# Mutating a minibinder against a flavin reductase like protein

The target is Flavin reductase like domain-containing protein.

Target sequence: MAPEVTPEEFRDAMARFPSGVVVVTACCEDGTPRGFTASSFCSVSLEPPLVLVCLADAADSAAVFARCDHFAVSVLAPEHQPLALLFATKGADKFSDALLQPSPTGLPAVQQAPVQLDCAAYARYPAGDHTILIGRVTGVRLGEGSPMVYCEREFRSLN

Starting binder sequence: SKGDVALPGEDGVYLTNRQVKSAAEMLLDLLEKAPTEAAIQRAENFANQFIAVWEEVVAEYNDPGAKEALAVLKELKARVEELRQ

Here is the predicted structure of the unmutated complex.
């Protein structure tokens, strides 16, 4: 058999690709909020306006995102690094942070984020150990400040 | 190892000693410059949660970087407690 790329090799390669960082949030049917940090955000389509994020099937929030009709995406700035770490941590108390306030759609959104997106769930595609969650963007709010970059496993500012 | 944890659902987003230390330092700076109730709540929430996690990392790995990050987290919590007096 041909040698396969190891998980470590793959992670090291991906670490050299600079990306933004987002926090993705939704609510359970009972109103309980859930969310996660992702670097896998990108645009998909202009007409209709579509974005995607990738969520590990093993994530604590996977069940909510498998069923939710709506979710929010907040593009983070460098001052949001502590929040990015909280939303990347299994079992963390994510929603006590004062930066999280309801958006006009009622979902928690990161205040002062450079970009906030309201999304309707559009499609879901299994892909290996992740699900590609596609959202149709129904609202956009732009904030001040520069977005944070994630590269080489470090959070960085744009200059 | 726990010092080099890669979290699920966030491929490429890691929890490292350096990130946690840096985030705690940012919150210390925020409290020095603008110790609002919101800033104190953010710092308290971060410190309490990451102290618990990093105590386990130190216990499991006995790593000098993990001890350094934990020390800064404890400094942040002490500052929060001071401000709440």
């Amino acid at each position: 058999m041909a040698p396969e790329v190891t998980p470590e090799e793959f992670r090291d390669a991906m670490a050299r690709f600079p990306s933004g960082v987002v926090v993705v949030t939704a609510c359970c049917e009972d109103g309980t909020p859930r969310g996660f940090t992702a670097s896998s955000f990108c645009s998909v389509s202009l007409e209709p306006p579509l974005v995607l994020v990738c969520l590990a099937d093993a994530a604590d929030s996977a069940a909510v995102f498998a069923r939710c009709d709506h979710f929010a995406v907040s593009v983070l700035a460098p001052e949001h690094q502590p929040l990015a770490l909280l939303f990347a941590t299994k079992g963390a108390d994510k929603f006590s942070d004062a930066l999280l306030q309801p958006s006009p759609t009622g979902l928690p959104a990161v205040q002062q984020a450079p970009v906030q997106l309201d999304c309707a769930a559009y499609a879901r595609y299994p892909a290996g150990d992740h699900t590609i969650l596609i959202g149709r963007v129904t609202g956009v709010r732009l904030g001040e400040g520069s977005p944070m970059v994630y590269c080489e496993r470090e959070f960085r500012s744009l200059n | 190892s726990k010092g080099d944890v890669a979290l699920p659902g966030e491929d490429g987003v890691y929890l490292t000693n350096r990130q946690v230390k840096s985030a705690a330092e940012m919150l210390l700076d925020l409290l020095e410059k603008a110790p609002t109730e919101a800033a104190i709540q953010r710092a308290e929430n971060f410190a309490n949660q990451f102290i618990a996690v990093w105590e386990e990392v130190v216990a499991e790995y006995n790593d000098p970087g993990a001890k350094e990050a934990l020390a800064v987290l404890k400094e942040l919590k002490a500052r929060v407690e001071e401000l709440r007096q």

Every structure and binding effect here is computed rather than measured, so treat each as a presumably reasonable guess.

## 1. Positions 46 and 49

In the binder's second helix, F46 rests against target P82 and L85, while Q49 contacts target L86, A92 and D93. If you try F to I at position 46 and Q to E at position 49, what outcome do you anticipate?

Prediction: A decline in binding, so the starting design remains the current lead.

I46 touches target P82 and L86, and E49 keeps the glutamine's contacts. Losing the aromatic ring or placing a negative charge beside target D93 could be responsible.

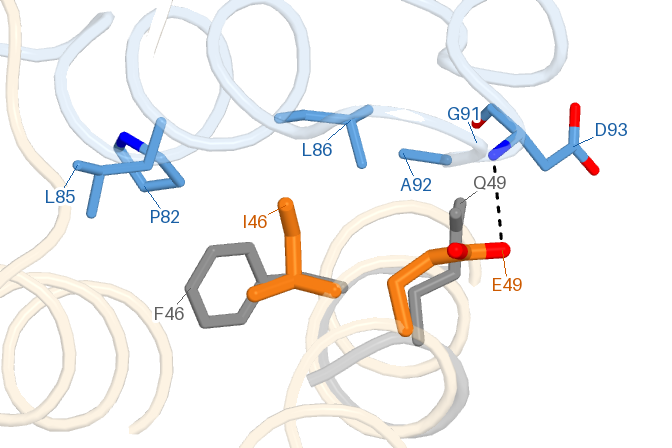
F to I at position 46 and Q to E at position 49, with old side chains gray, new ones orange, and target residues including P82, L85, L86 and D93 blue. Here and below, any dashes link polar atoms that lie close in one sampled model; the description keeps to bonds found in a majority of the models.

## 2. Positions 7 and 9

Binder L7 and G9, in the first strand, make no consistent target contact. True or false: L to E at position 7 with G to S at position 9 weakens predicted binding.

Prediction: False; the variant binds about as well, and neither mutation is kept.

E7 still has no regular partner and S9 only grazes target A88, which probably explains the indifference.

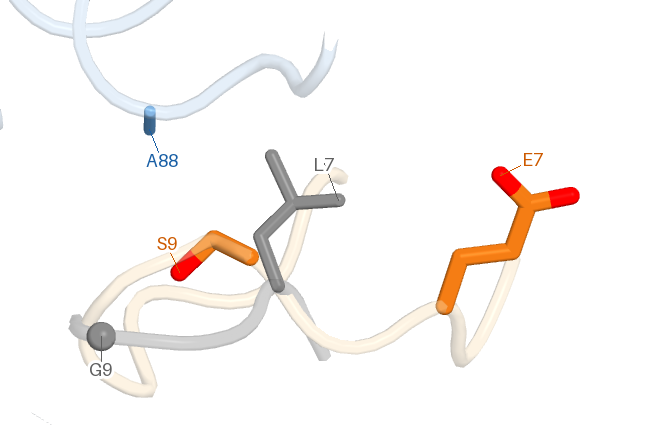
L to E at position 7 and G to S at position 9, with target A88 and the old binder overlaid on the new pose.

## 3. Position 13

Binder V13, in the second strand, nestles against target T37, A88 and Y150. With V to I at position 13, does modelled binding suffer?

Prediction: No, binding actually improves, and this variant becomes the current lead.

I13 meets the same target residues. Isoleucine keeps valine's strand-friendly branching and adds a carbon, so it plausibly fills the space more snugly.

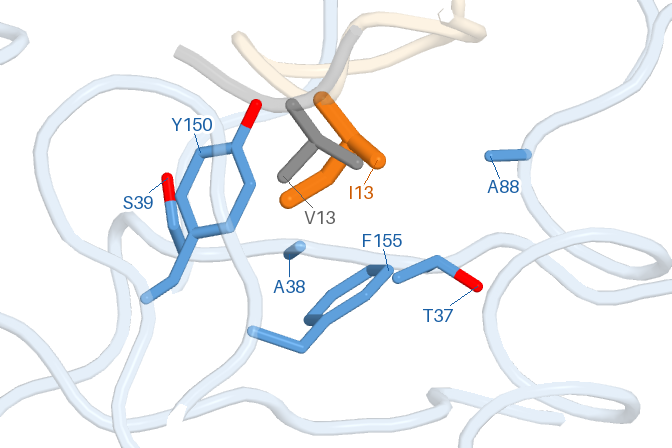
V to I at position 13, among target T37, A88 and Y150.

## 4. Positions 26 and 49

Binder M26, in the first helix, lies against target E79 and Q81. Binder Q49 contacts target L86 and A92 and hydrogen bonds to the D93 backbone. What do you expect from M to I at position 26 plus Q to V at position 49?

Prediction: An improvement in binding. Both mutations carry forward.

I26 sits against target Q81 and P82. V49 keeps target L86 and A92 but loses D93, and binder F50 now reaches target T89. A compact nonpolar group may suit position 49 better than an amide, though neither mutation is tested alone.

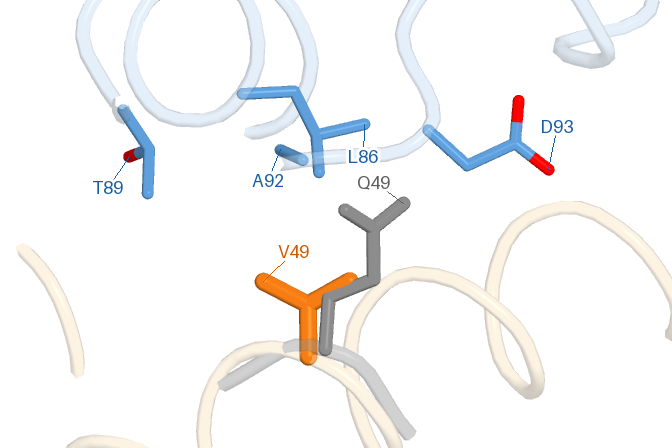
Q to V at position 49, beside target L86, A92 and D93.

## 5. Position 42

Binder R42, in the second helix, forms a salt bridge with target D97 and leans on L99. True or false: with R to T at position 42, predicted binding falls below the current lead's.

Prediction: True, it binds less well, so R42 stays.

T42 still touches target L99, but this short, neutral side chain cannot replace the salt bridge, which is the likely cost.

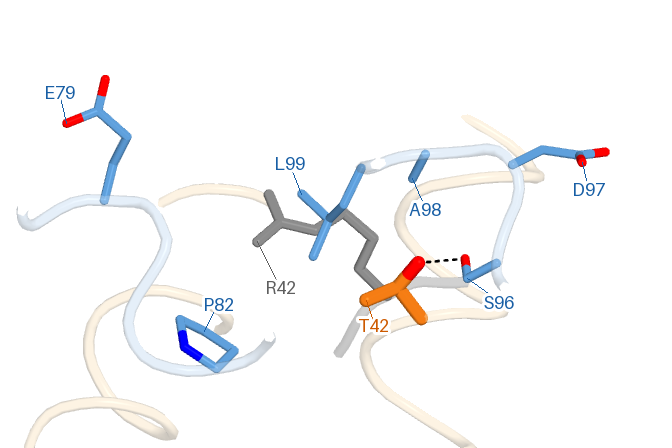
R to T at position 42, near target D97 and L99.

## 6. Positions 18 and 42

Binder R18, in the first helix, pairs with target E154, much as binder R42 pairs with target D97. Does computed binding suffer with R to F at position 18 and R to E at position 42?

Prediction: Yes, binding suffers, and both arginines are retained.

F18 only brushes target E154, and E42 brings a negative charge close to target D97. Lost salt bridges and added repulsion probably contribute, in unknown shares.

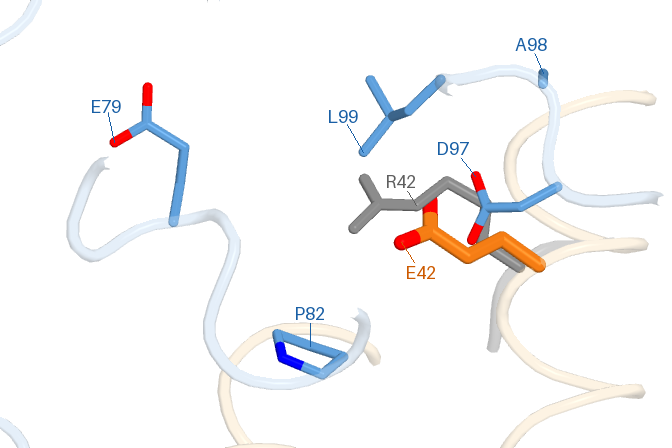
R to E at position 42, with target E79, D97 and L99.

## 7. Positions 10 and 20

Binder E10, in the first strand, contacts target A59, while V20 in the first helix skims target L85. What follows from E to M at position 10 and V to M at position 20?

Prediction: Essentially no change in binding. The current lead stands.

M10 adds contact with target A88 and K90, including a backbone hydrogen bond to A88, and M20 settles against target L85. The contacts do not explain why this brings no gain.

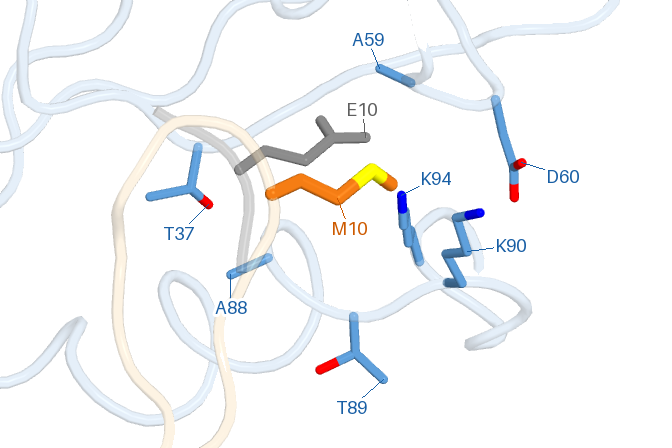
E to M at position 10, near target A59, A88 and K90.

## 8. Positions 26 and 42

Binder I26 lies against target Q81 and P82, and binder R42 spans target D97 and L99. True or false: I to K at position 26 with R to K at position 42 lowers predicted binding.

Prediction: True, it binds far less well, and the variant is dropped.

K26 hydrogen bonds to target Q81 but leaves P82. K42 hardly reaches target D97 or L99 and forms no salt bridge. Positive charge alone seems unable to replace arginine's reach, though the lost packing at position 26 may matter too.

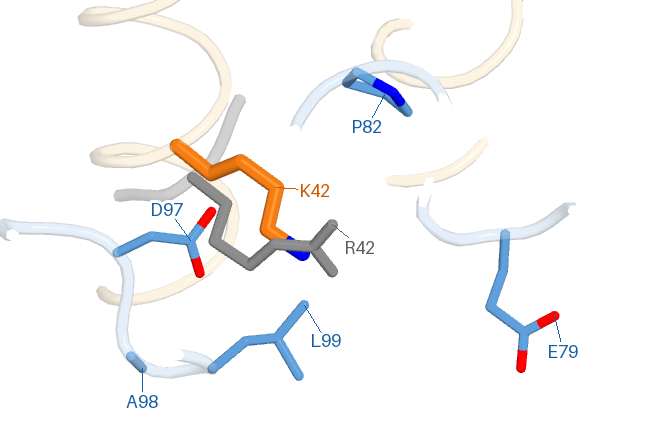
R to K at position 42, with target D97, A98 and L99.

## 9. Positions 7 and 50

Binder F50, in the second helix, covers target L85, L86 and T89, whereas binder L7 has no lasting contact. Does modelled binding suffer with L to V at position 7 and F to S at position 50?

Prediction: Yes, binding weakens, so the current lead is unchanged.

Neither new residue holds a target contact. Removing a large ring from the target's leucines is the likelier cause, though it is not isolated here.

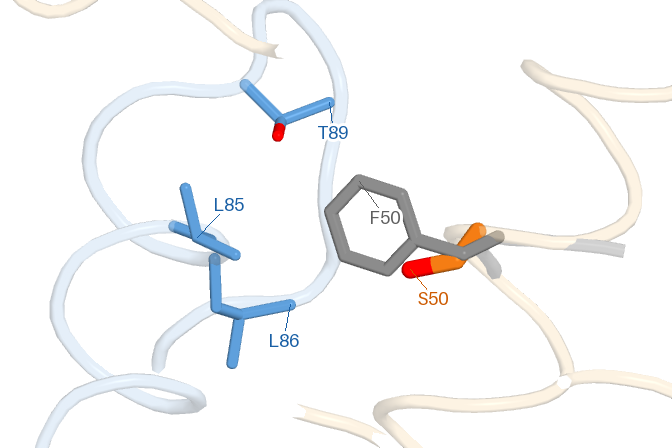
F to S at position 50, opposite target L85, L86 and T89.

## 10. Position 10

Binder E10 rests on target A59. If you shorten it, with E to D at position 10, what do you anticipate?

Prediction: Binding stays about the same, and E10 remains.

D10 keeps the negative charge and lightly touches target F36, T37 and A59. Since methionine is also tolerated, this side chain's identity appears to matter little.

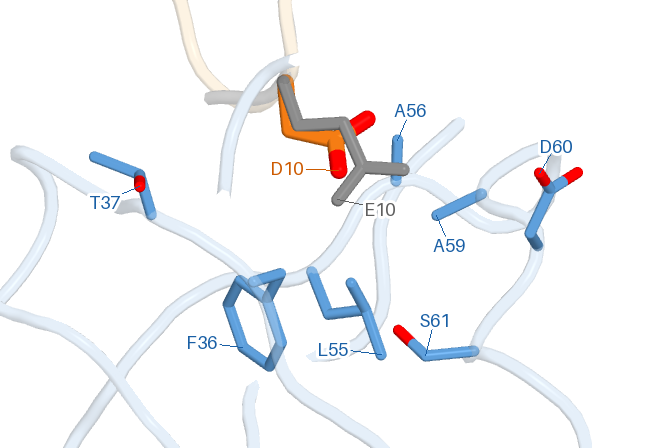
E to D at position 10, near target F36, T37 and A59.

## 11. Positions 26 and 46

Binder I26 contacts target Q81 and P82, and binder F46 now spans target P82, L85 and L86. True or false: I to N at position 26 with F to V at position 46 reduces computed binding.

Prediction: True, and by a large margin. Neither mutation is kept.

N26 merely grazes target Q81, V46 retains only target L86, and binder A23 loses target P82. Together the mutations appear to strip nonpolar cover from around that proline.

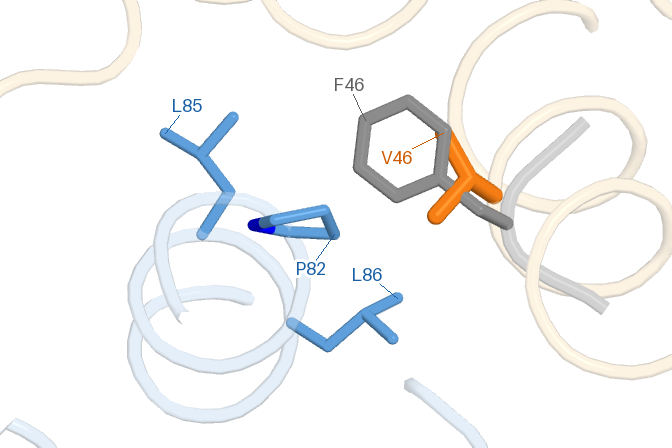
F to V at position 46, facing target P82, L85 and L86.

## 12. Positions 27 and 46

Binder L27, in the first helix, shares target P82 with binder F46, which also covers target L85 and L86. Does predicted binding suffer with L to Y at position 27 and F to T at position 46?

Prediction: Yes, binding suffers badly, and the current lead stays.

Y27 still meets target P82, but T46 scarcely touches it and loses the leucines. The missing ring at position 46 is a plausible cause, although tyrosine's bulk at position 27 could contribute.

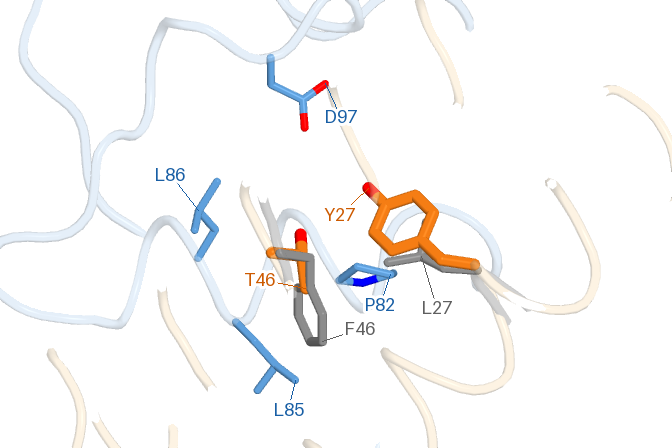
L to Y at position 27 and F to T at position 46, around target P82, L85 and L86.

## 13. Positions 19 and 26

Binder Q19, in the first helix, contacts target L85 and F155 and hydrogen bonds to the R153 backbone. Binder I26 touches target Q81 and P82. What do you expect from Q to S at position 19 and I to M at position 26?

Prediction: An improvement in binding, making this the current lead.

S19 keeps target L85 and F155 and trades the R153 bond for a backbone hydrogen bond with Q81. M26, the starting residue again, lies against target Q81. The smaller serine may let the helix sit more comfortably, but the credit cannot be divided.

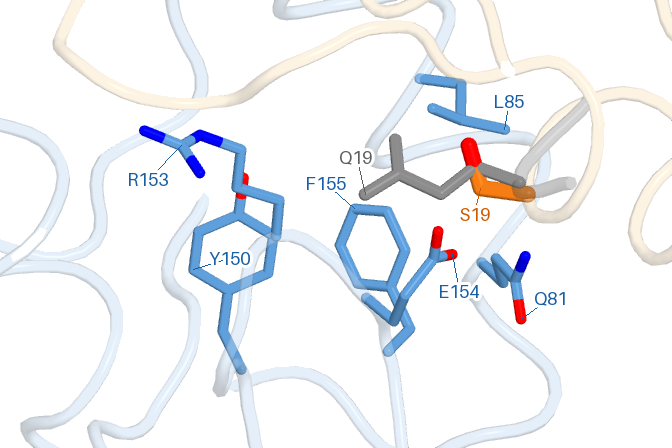
Q to S at position 19, among target Q81, L85, R153 and F155.

## 14. Positions 23 and 42

Binder A23, in the first helix, touches target P82, while binder R42 holds its salt bridge to target D97. True or false: A to S at position 23 with R to L at position 42 weakens modelled binding.

Prediction: True, it binds less well and is set aside.

S23 adds a hydrogen bond to target Q81, and L42 rests on target A98 and L99. These contacts apparently fail to repay the lost salt bridge, though serine may carry its own cost.

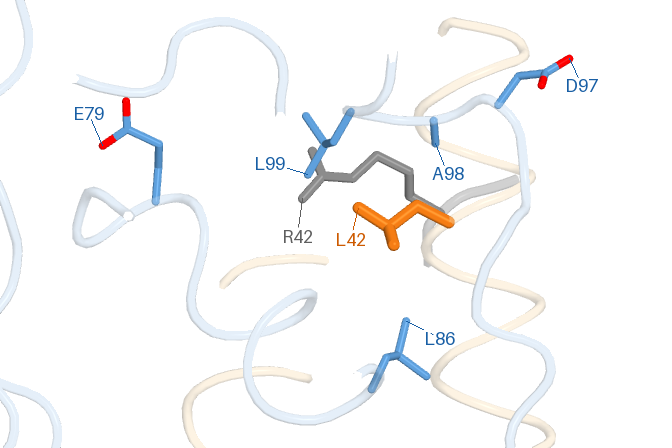
R to L at position 42, beside target D97, A98 and L99.

## 15. Position 13

Binder I13 sits against target T37, A88 and Y150. With I to E at position 13, does computed binding suffer?

Prediction: No, binding holds roughly steady. The current lead keeps I13.

The binder shifts its pose. E13 forms salt bridges with target R11 and R153, while binder Y14 finds target T37 and S39. This alternative arrangement seems to offset the lost nonpolar packing.

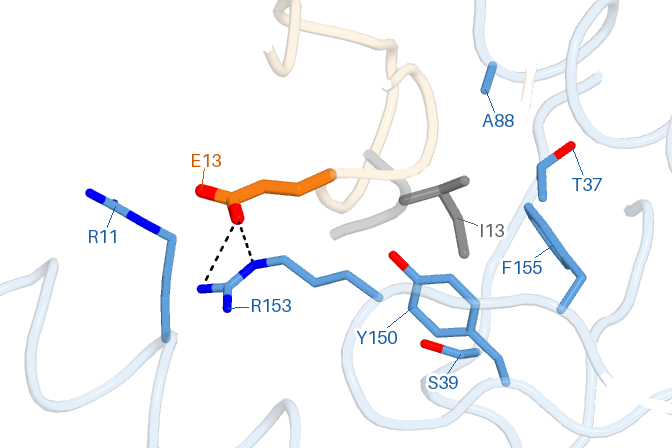
I to E at position 13, with target R11, T37, Y150 and R153.

## 16. Positions 10 and 46

In the current lead, E10 pairs with target K94, lies near the like-charged D60 and shares a backbone hydrogen bond with A88. Binder F46 covers target P82 and L85. What happens with E to D at position 10 and F to Y at position 46?

Prediction: Essentially no change in binding, so neither mutation is adopted.

D10 keeps the backbone bond and touches target F36, without the salt bridge or the repulsion. Y46 preserves phenylalanine's contacts, suggesting that either ring serves here.

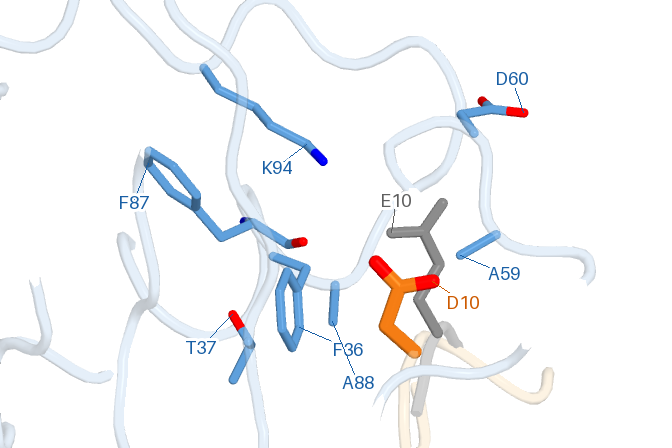
E to D at position 10, near target F36, D60, A88 and K94.

## 17. Positions 14 and 45

Binder Y14, in the second strand, hydrogen bonds to target R11, leans on R153 and makes a backbone hydrogen bond with Y150. Binder N45, in the second helix, bonds to the backbone of target D93. True or false: Y to F at position 14 with N to D at position 45 lowers predicted binding.

Prediction: True, it binds less well. Y14 and N45 stay.

F14 keeps the same neighbours but loses the hydrogen bond to target R11, and D45 only skims target S96. Either missing bond could explain the decline.

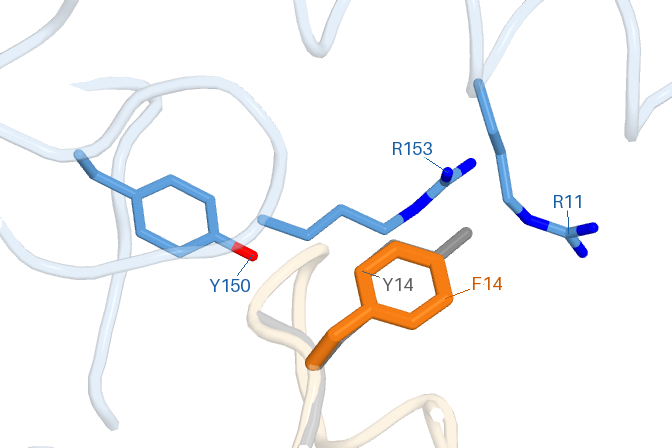
Y to F at position 14, beside target R11, Y150 and R153.

## 18. Positions 14 and 35

Binder Y14 engages target R11, Y150 and R153, while binder P35 sits in a loop without a regular target partner. Does modelled binding suffer with Y to P at position 14 and P to A at position 35?

Prediction: Yes, binding suffers, and the variant is not kept.

P14 retains only target R153, and A35 remains uninvolved. Proline lacks both tyrosine's hydroxyl and a backbone NH, which probably explains the missing hydrogen bonds and may explain the decline.

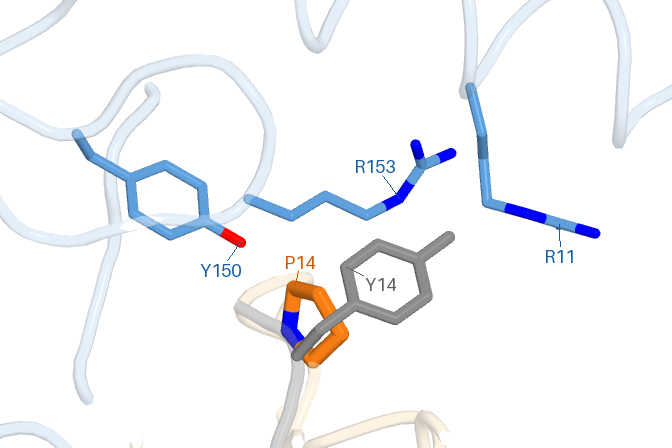
Y to P at position 14, with target R11, Y150 and R153.

## What this target wants

The best design overall is variant 13: SKGDVALPGEDGIYLTNRSVKSAAEMLLDLLEKAPTEAAIQRAENFANVFIAVWEEVVAEYNDPGAKEALAVLKELKARVEELRQ

It differs from the start by V to I at position 13, Q to S at position 19 and Q to V at position 49. It is predicted to bind far better, with a confidently modelled interface.

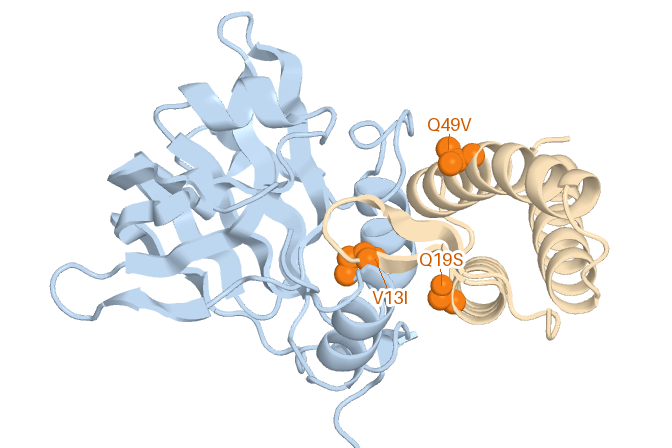
The final complex, with the target pale blue, the binder pale orange and the side chains that differ from the start as orange spheres.

The predictions favor nonpolar cover over target P82, L85 and L86. On the binder, that means an aromatic ring at position 46 and phenylalanine at 50, flanked by A23, L27 and a compact V49. Methionine or isoleucine fits position 26, and a small serine fits position 19.

Around that patch, they favor binder R42 reaching target D97, binder Y14 bonding to target R11 and Y150, and binder N45 meeting the backbone of target D93. Isoleucine beats valine at binder position 13, although glutamate matches it in a shifted pose. Positions 7, 9, 10 and 20 show little to gain from the mutations tried.

The predictions argue against replacing binder R42, shrinking the rings at 46 and 50, putting lysine or asparagine at 26, or giving up the hydrogen bonds at 14 and 45. Apart from the first, these warnings rest wholly on paired mutations, so each position's share remains an inference.